# Fitting a nanobody to a rhodanese-like protein

A lone tryptophan, on a helix near the N terminus, marks the site we are looking at on a rhodanese-like domain-containing protein from Malacoplasma iowae. The binder is a nanobody of 126 residues. All the structures and binding effects here come from computation rather than measurement.

Target sequence: MKNITWKSVLEKQNKDNVIVDIRDKETFDQLKINNDVINLNKDMIDNNQINLDKSKKYYIYCNRGMKSKEITEKLSKMGYDTSNIEGGYQEYIKNKK

Starting nanobody: QVQLQESGGGLVQAGGSLRLSCAASGNTFSIITTGWYRQAPGKERELVASITLFDSAYYADSVKGRFTISRDNAKNTVYLQMNSLKPEDTAVYYCAAKGGLRGLGIRPSEDEYDYWGQGTQVTVSS

Computed backbone of the complex, before any changes:
Amino acid sequence: MKNITWKSVLEKQNKDNVIVDIRDKETFDQLKINNDVINLNKDMIDNNQINLDKSKKYYIYCNRGMKSKEITEKLSKMGYDTSNIEGGYQEYIKNKK
Amino acid sequence: QVQLQESGGGLVQAGGSLRLSCAASGNTFSIITTGWYRQAPGKERELVASITLFDSAYYADSVKGRFTISRDNAKNTVYLQMNSLKPEDTAVYYCAAKGGLRGLGIRPSEDEYDYWGQGTQVTVSS
């Protein structure tokens, strides 16, 4: 299971990189870090509604980086190129201070 | 919406120093990268320096070692310290900010910057 920091994610130059918020839809709609982020919530995963391109690289975050570890491992076992963003949303907002 | 306001421009003798400020207001939470561009009369606008929210910086070769970009998050302000100024540095300097995640990096393309200031004139006399 791969882990990465927000710094590494945001400073890489690669248009095929996708940031994924796995929090529920309400939280995503209210607190997403940016309009370029996509939502892949638990309901979508549980119902096999994973419409991701296996040729892209995905950076997965949740609130604190704990639940996203599990989802990152699950998606990696399904053949996706995924990395867990350490500290999640809470770590992101600390960097805005 | 994000508004950017430059300040600190002016007339200075060659070899002198100026510090430009770029104050951001509005939804500053979305800003990932801030850049300074400059445009001399009759020339294309060019990137001078950029800085990320992690303080990683890029500098154009023509200003390396003379200019320093920095951030003060408490003031929502990015600075460009310009030392050892040359007449060739004469230009209108623009602050620009990128909020989008497409094309992530220290040096976004010019068209990836979402917000631009009005510019501040820097004139370096011989």

Numbering runs sequentially along each chain and follows no antibody scheme. The target helix presents Trp6, Lys7, Leu10 and Glu11, then leads into a polar loop from Lys12 to Asp16. Ile19, a loop around Asn34 and the C-terminal stretch around Tyr92 make up most of the remaining site.

At the start, the nanobody's CDR1 meets target Lys96 and Leu10, CDR2 lies against the helix, and CDR3 follows the two loops, largely through hydrogen bonds from its own backbone. Each mutant is built on the running best and compared with it.

## T52E

For T52E, the prediction is that binding worsens sharply. Thr52 in CDR2 rests against target Glu11 and hydrogen-bonds to it, whereas the mutant cannot be placed reliably. A longer, negatively charged side chain next to that carboxylate probably brings both crowding and repulsion.

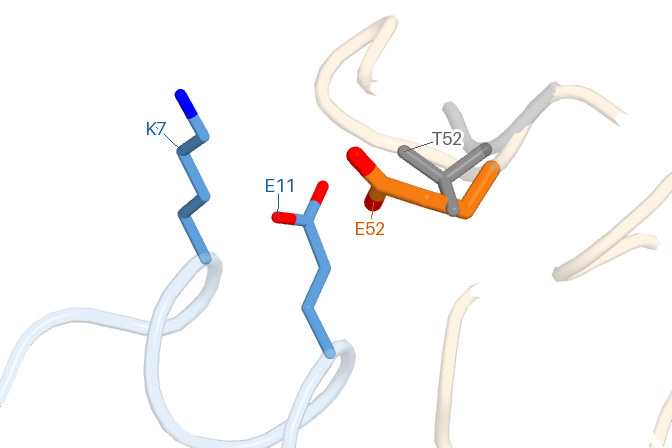
T52E laid onto the earlier pose near target Lys7 and Glu11, with the old side chain gray, the new one orange and target residues blue. Only one of the repeated predictions is pictured each time, with dashes for its possible hydrogen bonds; some don't hold up in repeat predictions, and the text doesn't count them.

## G99T and L104T

Checked in silico, G99T with L104T looks like an upgrade, and both CDR3 mutations are carried forward. Thr99 keeps the backbone hydrogen bond that glycine makes to target Asn34. Thr104 gives up leucine's packing against target Leu10 and its backbone bond with Gln13, which it now only grazes.

Elsewhere, binder Thr52 gains contact with target Leu10, and the backbone of binder Leu101 bonds to Gln13. The loops may be settling more comfortably, but we cannot credit either mutation alone.

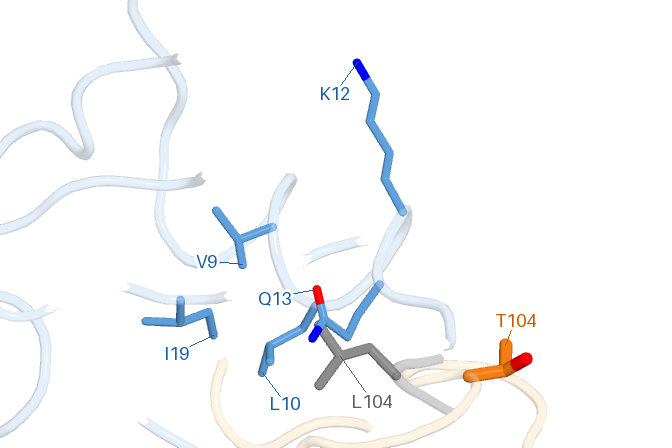
L104T with target Val9, Leu10, Lys12, Gln13 and Ile19.

## F54Y

Relative to the running best, F54Y weakens the predicted association. Phe54 in CDR2 lies against target Trp6, Lys7, Leu10 and Tyr92. Tyrosine keeps the first three but trades Tyr92 for Asn95. Binder Thr52 also shifts from target Leu10 back to Glu11, and binder Leu101 loses its bond to Gln13. The added hydroxyl seems to suit this largely hydrophobic patch poorly, so phenylalanine stays.

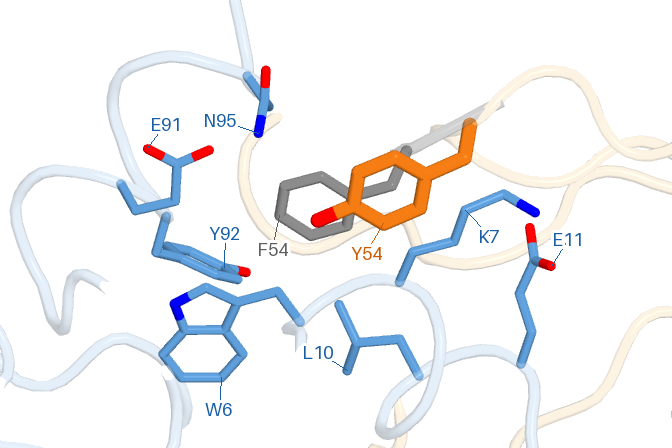
F54Y among target Trp6, Lys7, Leu10, Tyr92 and Asn95.

## S56L

With S56L, computed binding worsens a great deal. Ser56 in CDR2 both touches target Glu11 and hydrogen-bonds to it. Leucine contacts Glu11 and Lys7 but has no hydroxyl to offer. The likely cost is covering a charged group while taking away its polar partner.

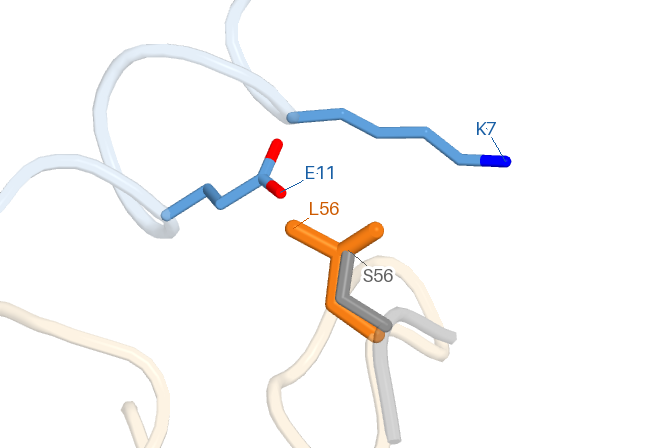
S56L beside target Lys7 and Glu11.

## I106L

In silico, I106L comes out as an upgrade and joins the running best. Both isomers at this CDR3 position lean on target Glu11, and the visible gain is next door, where binder Gly105 forms a main-chain hydrogen bond with target Gln13. Moving the side-chain branch one carbon outward may give the backbone room to make that bond.

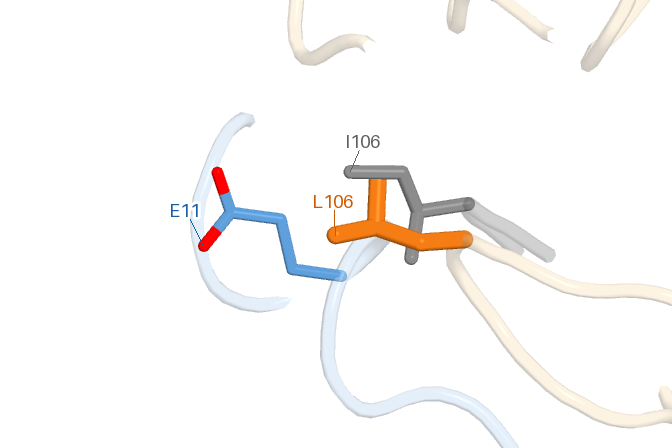
I106L against target Glu11.

## L101M

Compared with the running best, L101M leaves the predicted association about the same, and leucine is retained. Leu101 in CDR3 sits against target Ile19 and Asn34, with backbone bonds to Gln13 and Asp36. Methionine keeps all of these and also reaches Ile33 and Tyr92.

Among other adjustments, binder Arg102 gains a salt bridge with target Asp36, while binder Leu106 lets go of Glu11. A flexible hydrophobic side chain appears acceptable here, although its extra contacts bring no net benefit.

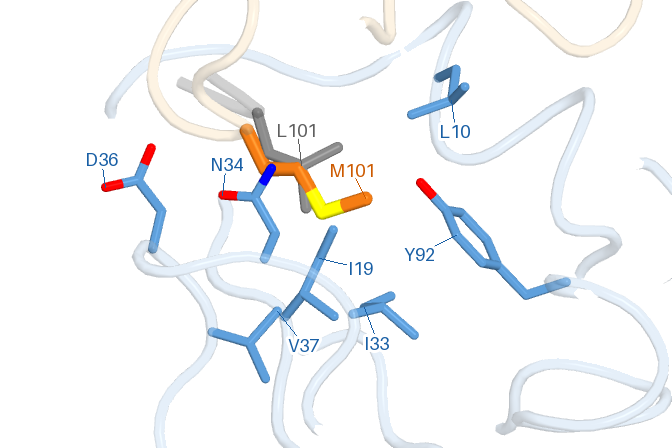
L101M among target Ile19, Ile33, Asn34, Asp36 and Tyr92.

## R102W

The modelled consequence of R102W is that binding worsens. Arg102 in CDR3 lies against target Asp36 and bonds to it through the backbone. Tryptophan preserves both interactions and adds contact with target Lys15, but binder Leu101 loses its bond to Gln13. Removing a positive charge near the aspartate, or wedging a rigid ring into the loop, could outweigh the added surface.

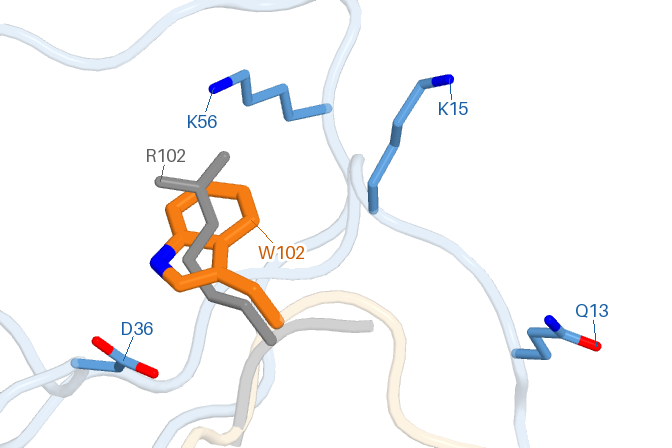
R102W with target Gln13, Lys15, Asp36 and Lys56.

## S56N and T99E

By computation, S56N with T99E looks like a downgrade. In CDR2, Asn56 touches target Lys7 and abandons serine's hydrogen bond and packing with Glu11. In CDR3, Glu99 maintains the backbone bond to target Asn34, and nearby Leu101 gains interactions with target Ile33 and Asn34. The lost Glu11 bond recalls S56L and is a plausible culprit, though this pair does not separate the two effects.

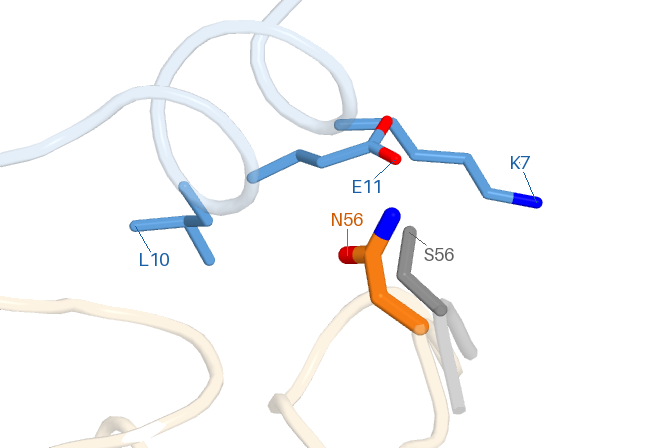
S56N near target Lys7, Leu10 and Glu11.

## T52K

Against the running best, T52K greatly weakens the expected association. Thr52 in CDR2 now rests on target Leu10, and lysine leaves the complex without a dependable pose. One might expect a positive charge to pair with target Glu11, but both glutamate and lysine fare badly here. That suggests a space too tight for a long, charged side chain of either sign.

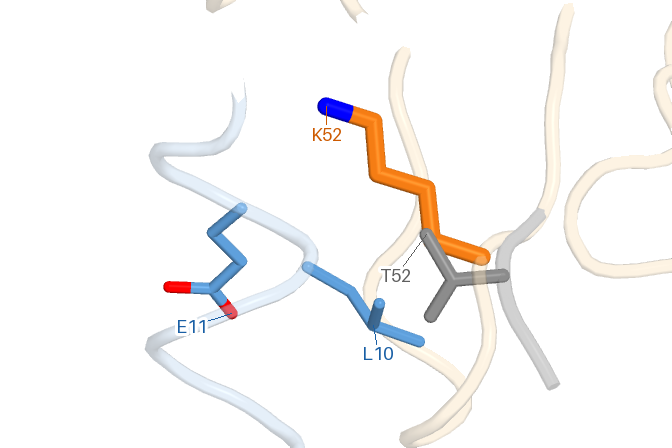
T52K superimposed on the earlier pose, beside target Leu10 and Glu11.

## I32W

For I32W, predicted binding falls steeply. Ile32 in CDR1 makes an aliphatic contact with target Leu10, and no convincing arrangement emerges with tryptophan. Both side chains are hydrophobic, so the trouble is probably the size and shape of the indole where several binder residues converge.

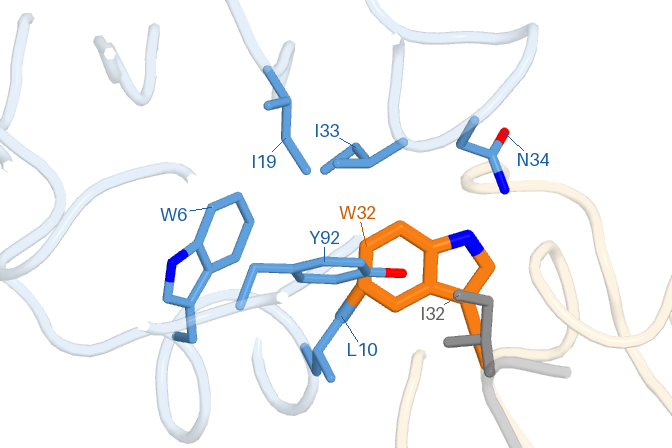
I32W with target Trp6, Leu10, Ile19, Ile33, Asn34 and Tyr92.

## G105W

Checked in silico, G105W looks like a severe downgrade. Gly105 in CDR3 pairs its backbone with that of target Gln13, whereas the mutant's position on the target is uncertain. Glycine allows close approach and unusual backbone angles, and tryptophan could deny the loop either one.

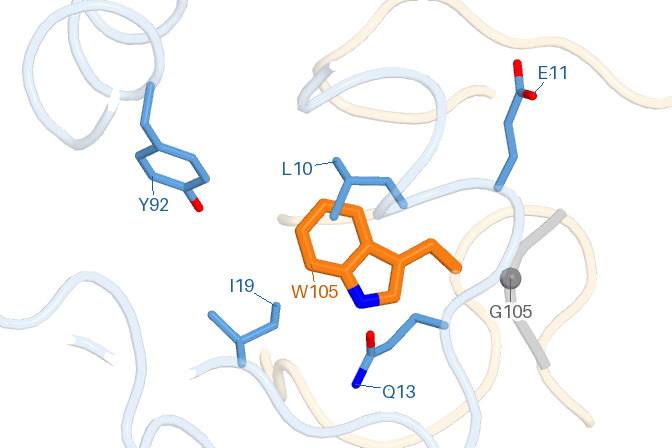
G105W laid onto the earlier pose, with target Leu10, Glu11, Gln13, Ile19 and Tyr92.

## T99I

Relative to the running best, T99I weakens the modelled association. The backbone bond from this CDR3 position to target Asn34 survives, and the only loss is a hydrogen bond from framework Asn73 to the backbone of target Asn95. Isoleucine replaces threonine's hydroxyl with more hydrocarbon, but the local contacts do not explain the result.

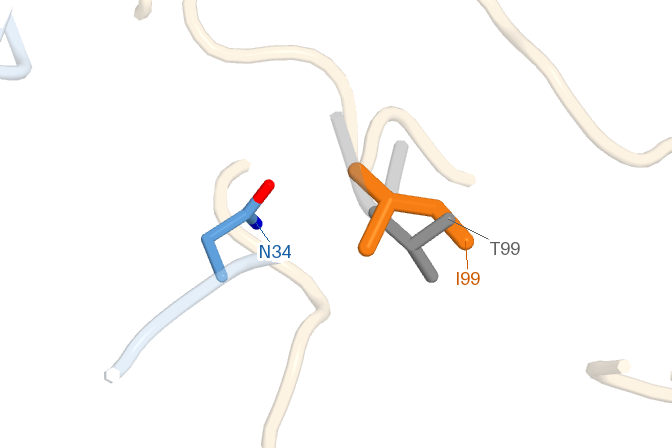
T99I beside target Asn34.

## F54I

With F54I, binding is predicted to be far worse. Phe54 in CDR2 now spans target Trp6, Lys7, Leu10, Tyr92 and Asn95, bridging two helices. The isoleucine mutant finds no trustworthy pose. Presumably a shorter, branched side chain cannot cover the surface that a flat ring does.

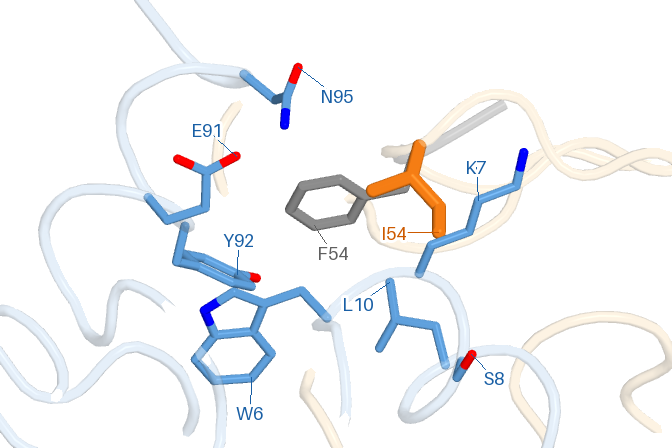
F54I overlaid on the earlier pose, among target Trp6, Lys7, Leu10, Tyr92 and Asn95.

## F54Y with Leu106 in place

Computed on the current background, F54Y looks like a large downgrade. Tyrosine holds target Trp6, Lys7 and Leu10 but loses Tyr92 and Asn95, so it no longer bridges the helices. Binder Thr52 and Ser56 gain hydrogen bonds to target Glu11 and Lys7 respectively, while CDR3 loses backbone bonds to Gln13 and Asp36. As before, accommodating the hydroxyl seems to disturb contacts well beyond the ring.

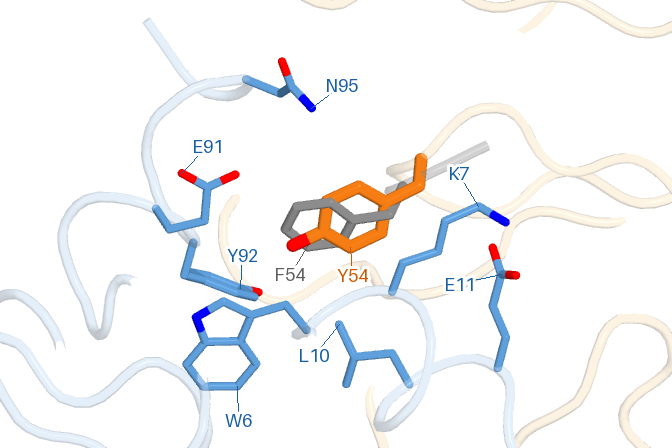
F54Y with target Trp6, Lys7, Leu10, Glu11, Tyr92 and Asn95.

## F54V and G100D

Compared with the running best, F54V with G100D weakens the predicted association drastically, and no reliable complex results. Valine removes the CDR2 ring that spans the two helices. Aspartate adds a negative charge in CDR3, where Gly100 only brushes target Asn34 and Asp36. F54I suggests that losing the ring could suffice, but repulsion from Asp36 may contribute too.

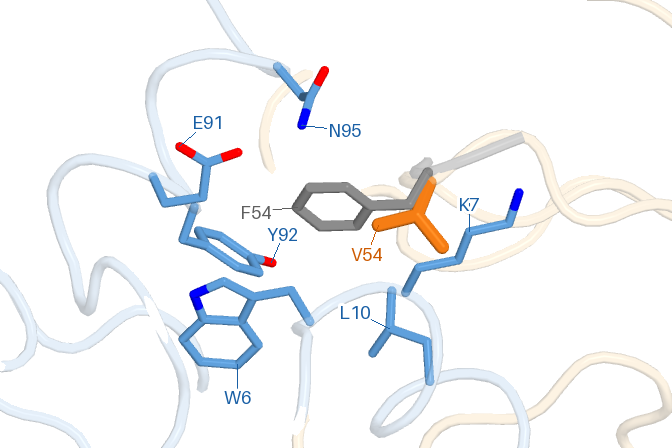
F54V laid onto the earlier pose, near target Trp6, Lys7, Leu10, Tyr92 and Asn95.

## G103E

The computed consequence of G103E is that binding improves, and this mutant becomes the running best. Gly103 in CDR3 makes a main-chain bond with target Asn14, whereas glutamate lies against Lys15. The opposite charges may help, although no salt bridge is seen.

Binder Thr104 takes over the main-chain bond with Asn14, bonds to the backbone of target Lys12 and touches Leu10. Binder Leu101 and Gly105 lose their bonds to target Gln13. The gain may therefore owe as much to a reseated loop as to the glutamate's own contact.

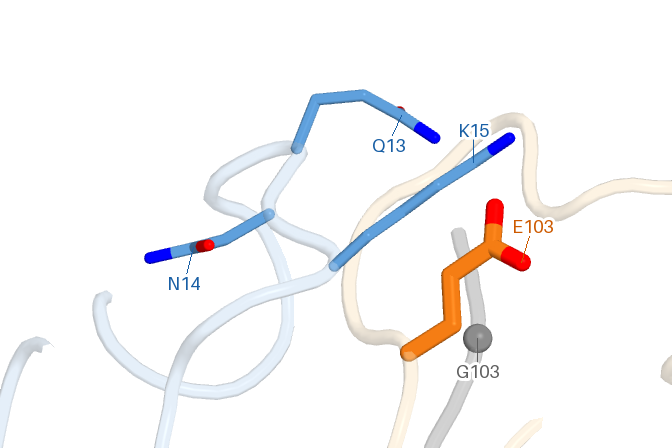
G103E beside target Gln13, Asn14 and Lys15.

## L101R

In silico, L101R is a major downgrade. Leu101 in CDR3 nestles against target Ile19 and Asn34, with its backbone bonded to Asp36, and the arginine mutant cannot be positioned with confidence. Since methionine is tolerated, some extra length is evidently acceptable. Pushing a bulky charged group against Ile19 is the likelier problem.

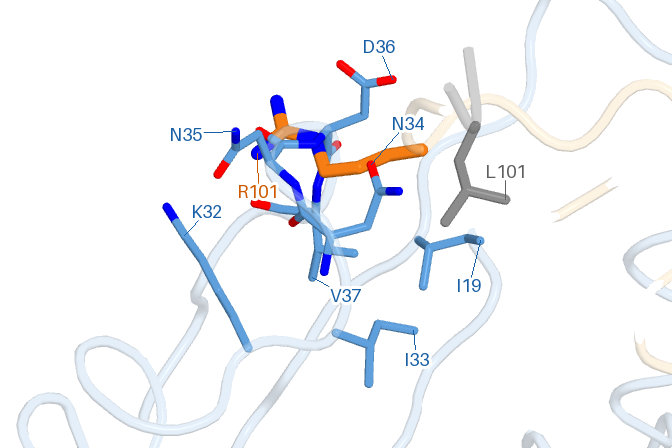
L101R superimposed on the earlier pose, among target Ile19, Ile33, Asn34, Asp36 and Val37.

## R102Y

Relative to the running best, R102Y greatly weakens the modelled association. Arg102 in CDR3 lies along target Asp36, and with tyrosine the nanobody has no well-defined placement. Both aromatic replacements here do worse than arginine, consistent with a preference for a flexible, positive side chain beside the aspartate.

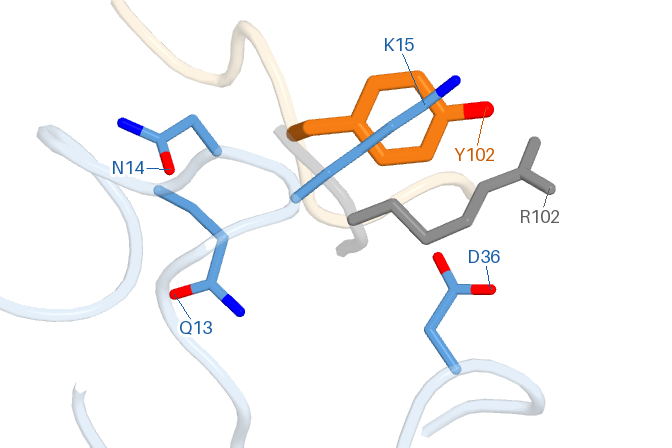
R102Y overlaid on the earlier pose, with target Gln13, Asn14, Lys15 and Asp36.

## The final design: G99T, G103E, L104T and I106L

The overall best carries these four mutations, all in CDR3. It is predicted to bind far better than the starting nanobody, and its interface is modelled with confidence.

Final sequence: QVQLQESGGGLVQAGGSLRLSCAASGNTFSIITTGWYRQAPGKERELVASITLFDSAYYADSVKGRFTISRDNAKNTVYLQMNSLKPEDTAVYYCAAKTGLRETGLRPSEDEYDYWGQGTQVTVSS

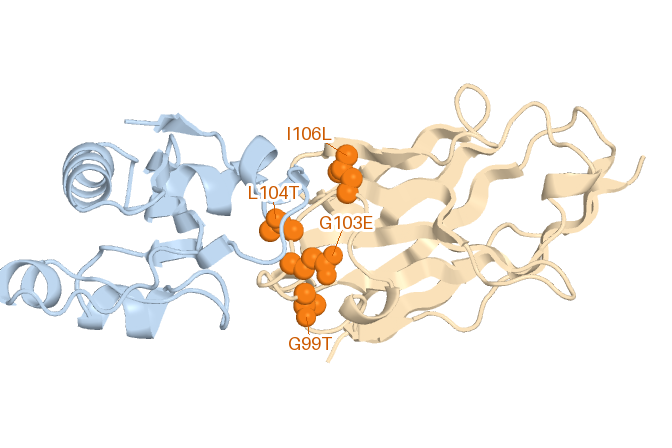
The whole final complex, with the target pale blue, the binder pale orange and the side chains that differ from the start as orange spheres.

## What this target wants from a binder

The predictions favor a closely fitted hydrophobic center around target Leu10, which binder Ile32, Thr52, Leu53, Phe54 and Thr104 all touch. Position 54 does best with phenylalanine, reaching from target Trp6 across to Tyr92, and positions 32 and 52 with their compact side chains. Binder position 101 needs a nonpolar residue, leucine or methionine, against target Ile19.

Around that center, the favored pairings are binder Ser56 with target Glu11, Arg102 with Asp36, and Glu103 with Lys15. Leucine is preferred to isoleucine at binder position 106, and threonine to isoleucine at 99. Much of the remaining grip comes from the binder's backbone: CDR1 bonds to target Lys96, and CDR3 follows the target's loops, with Gly105 close against the end of the helix.

The changes to avoid in the binder, by these predictions, are long charged side chains at 52 or 101, large aromatics at 32, 102 or 105, tyrosine or a small branched residue at 54, and replacements at 56 that give up the hydrogen bond to target Glu11.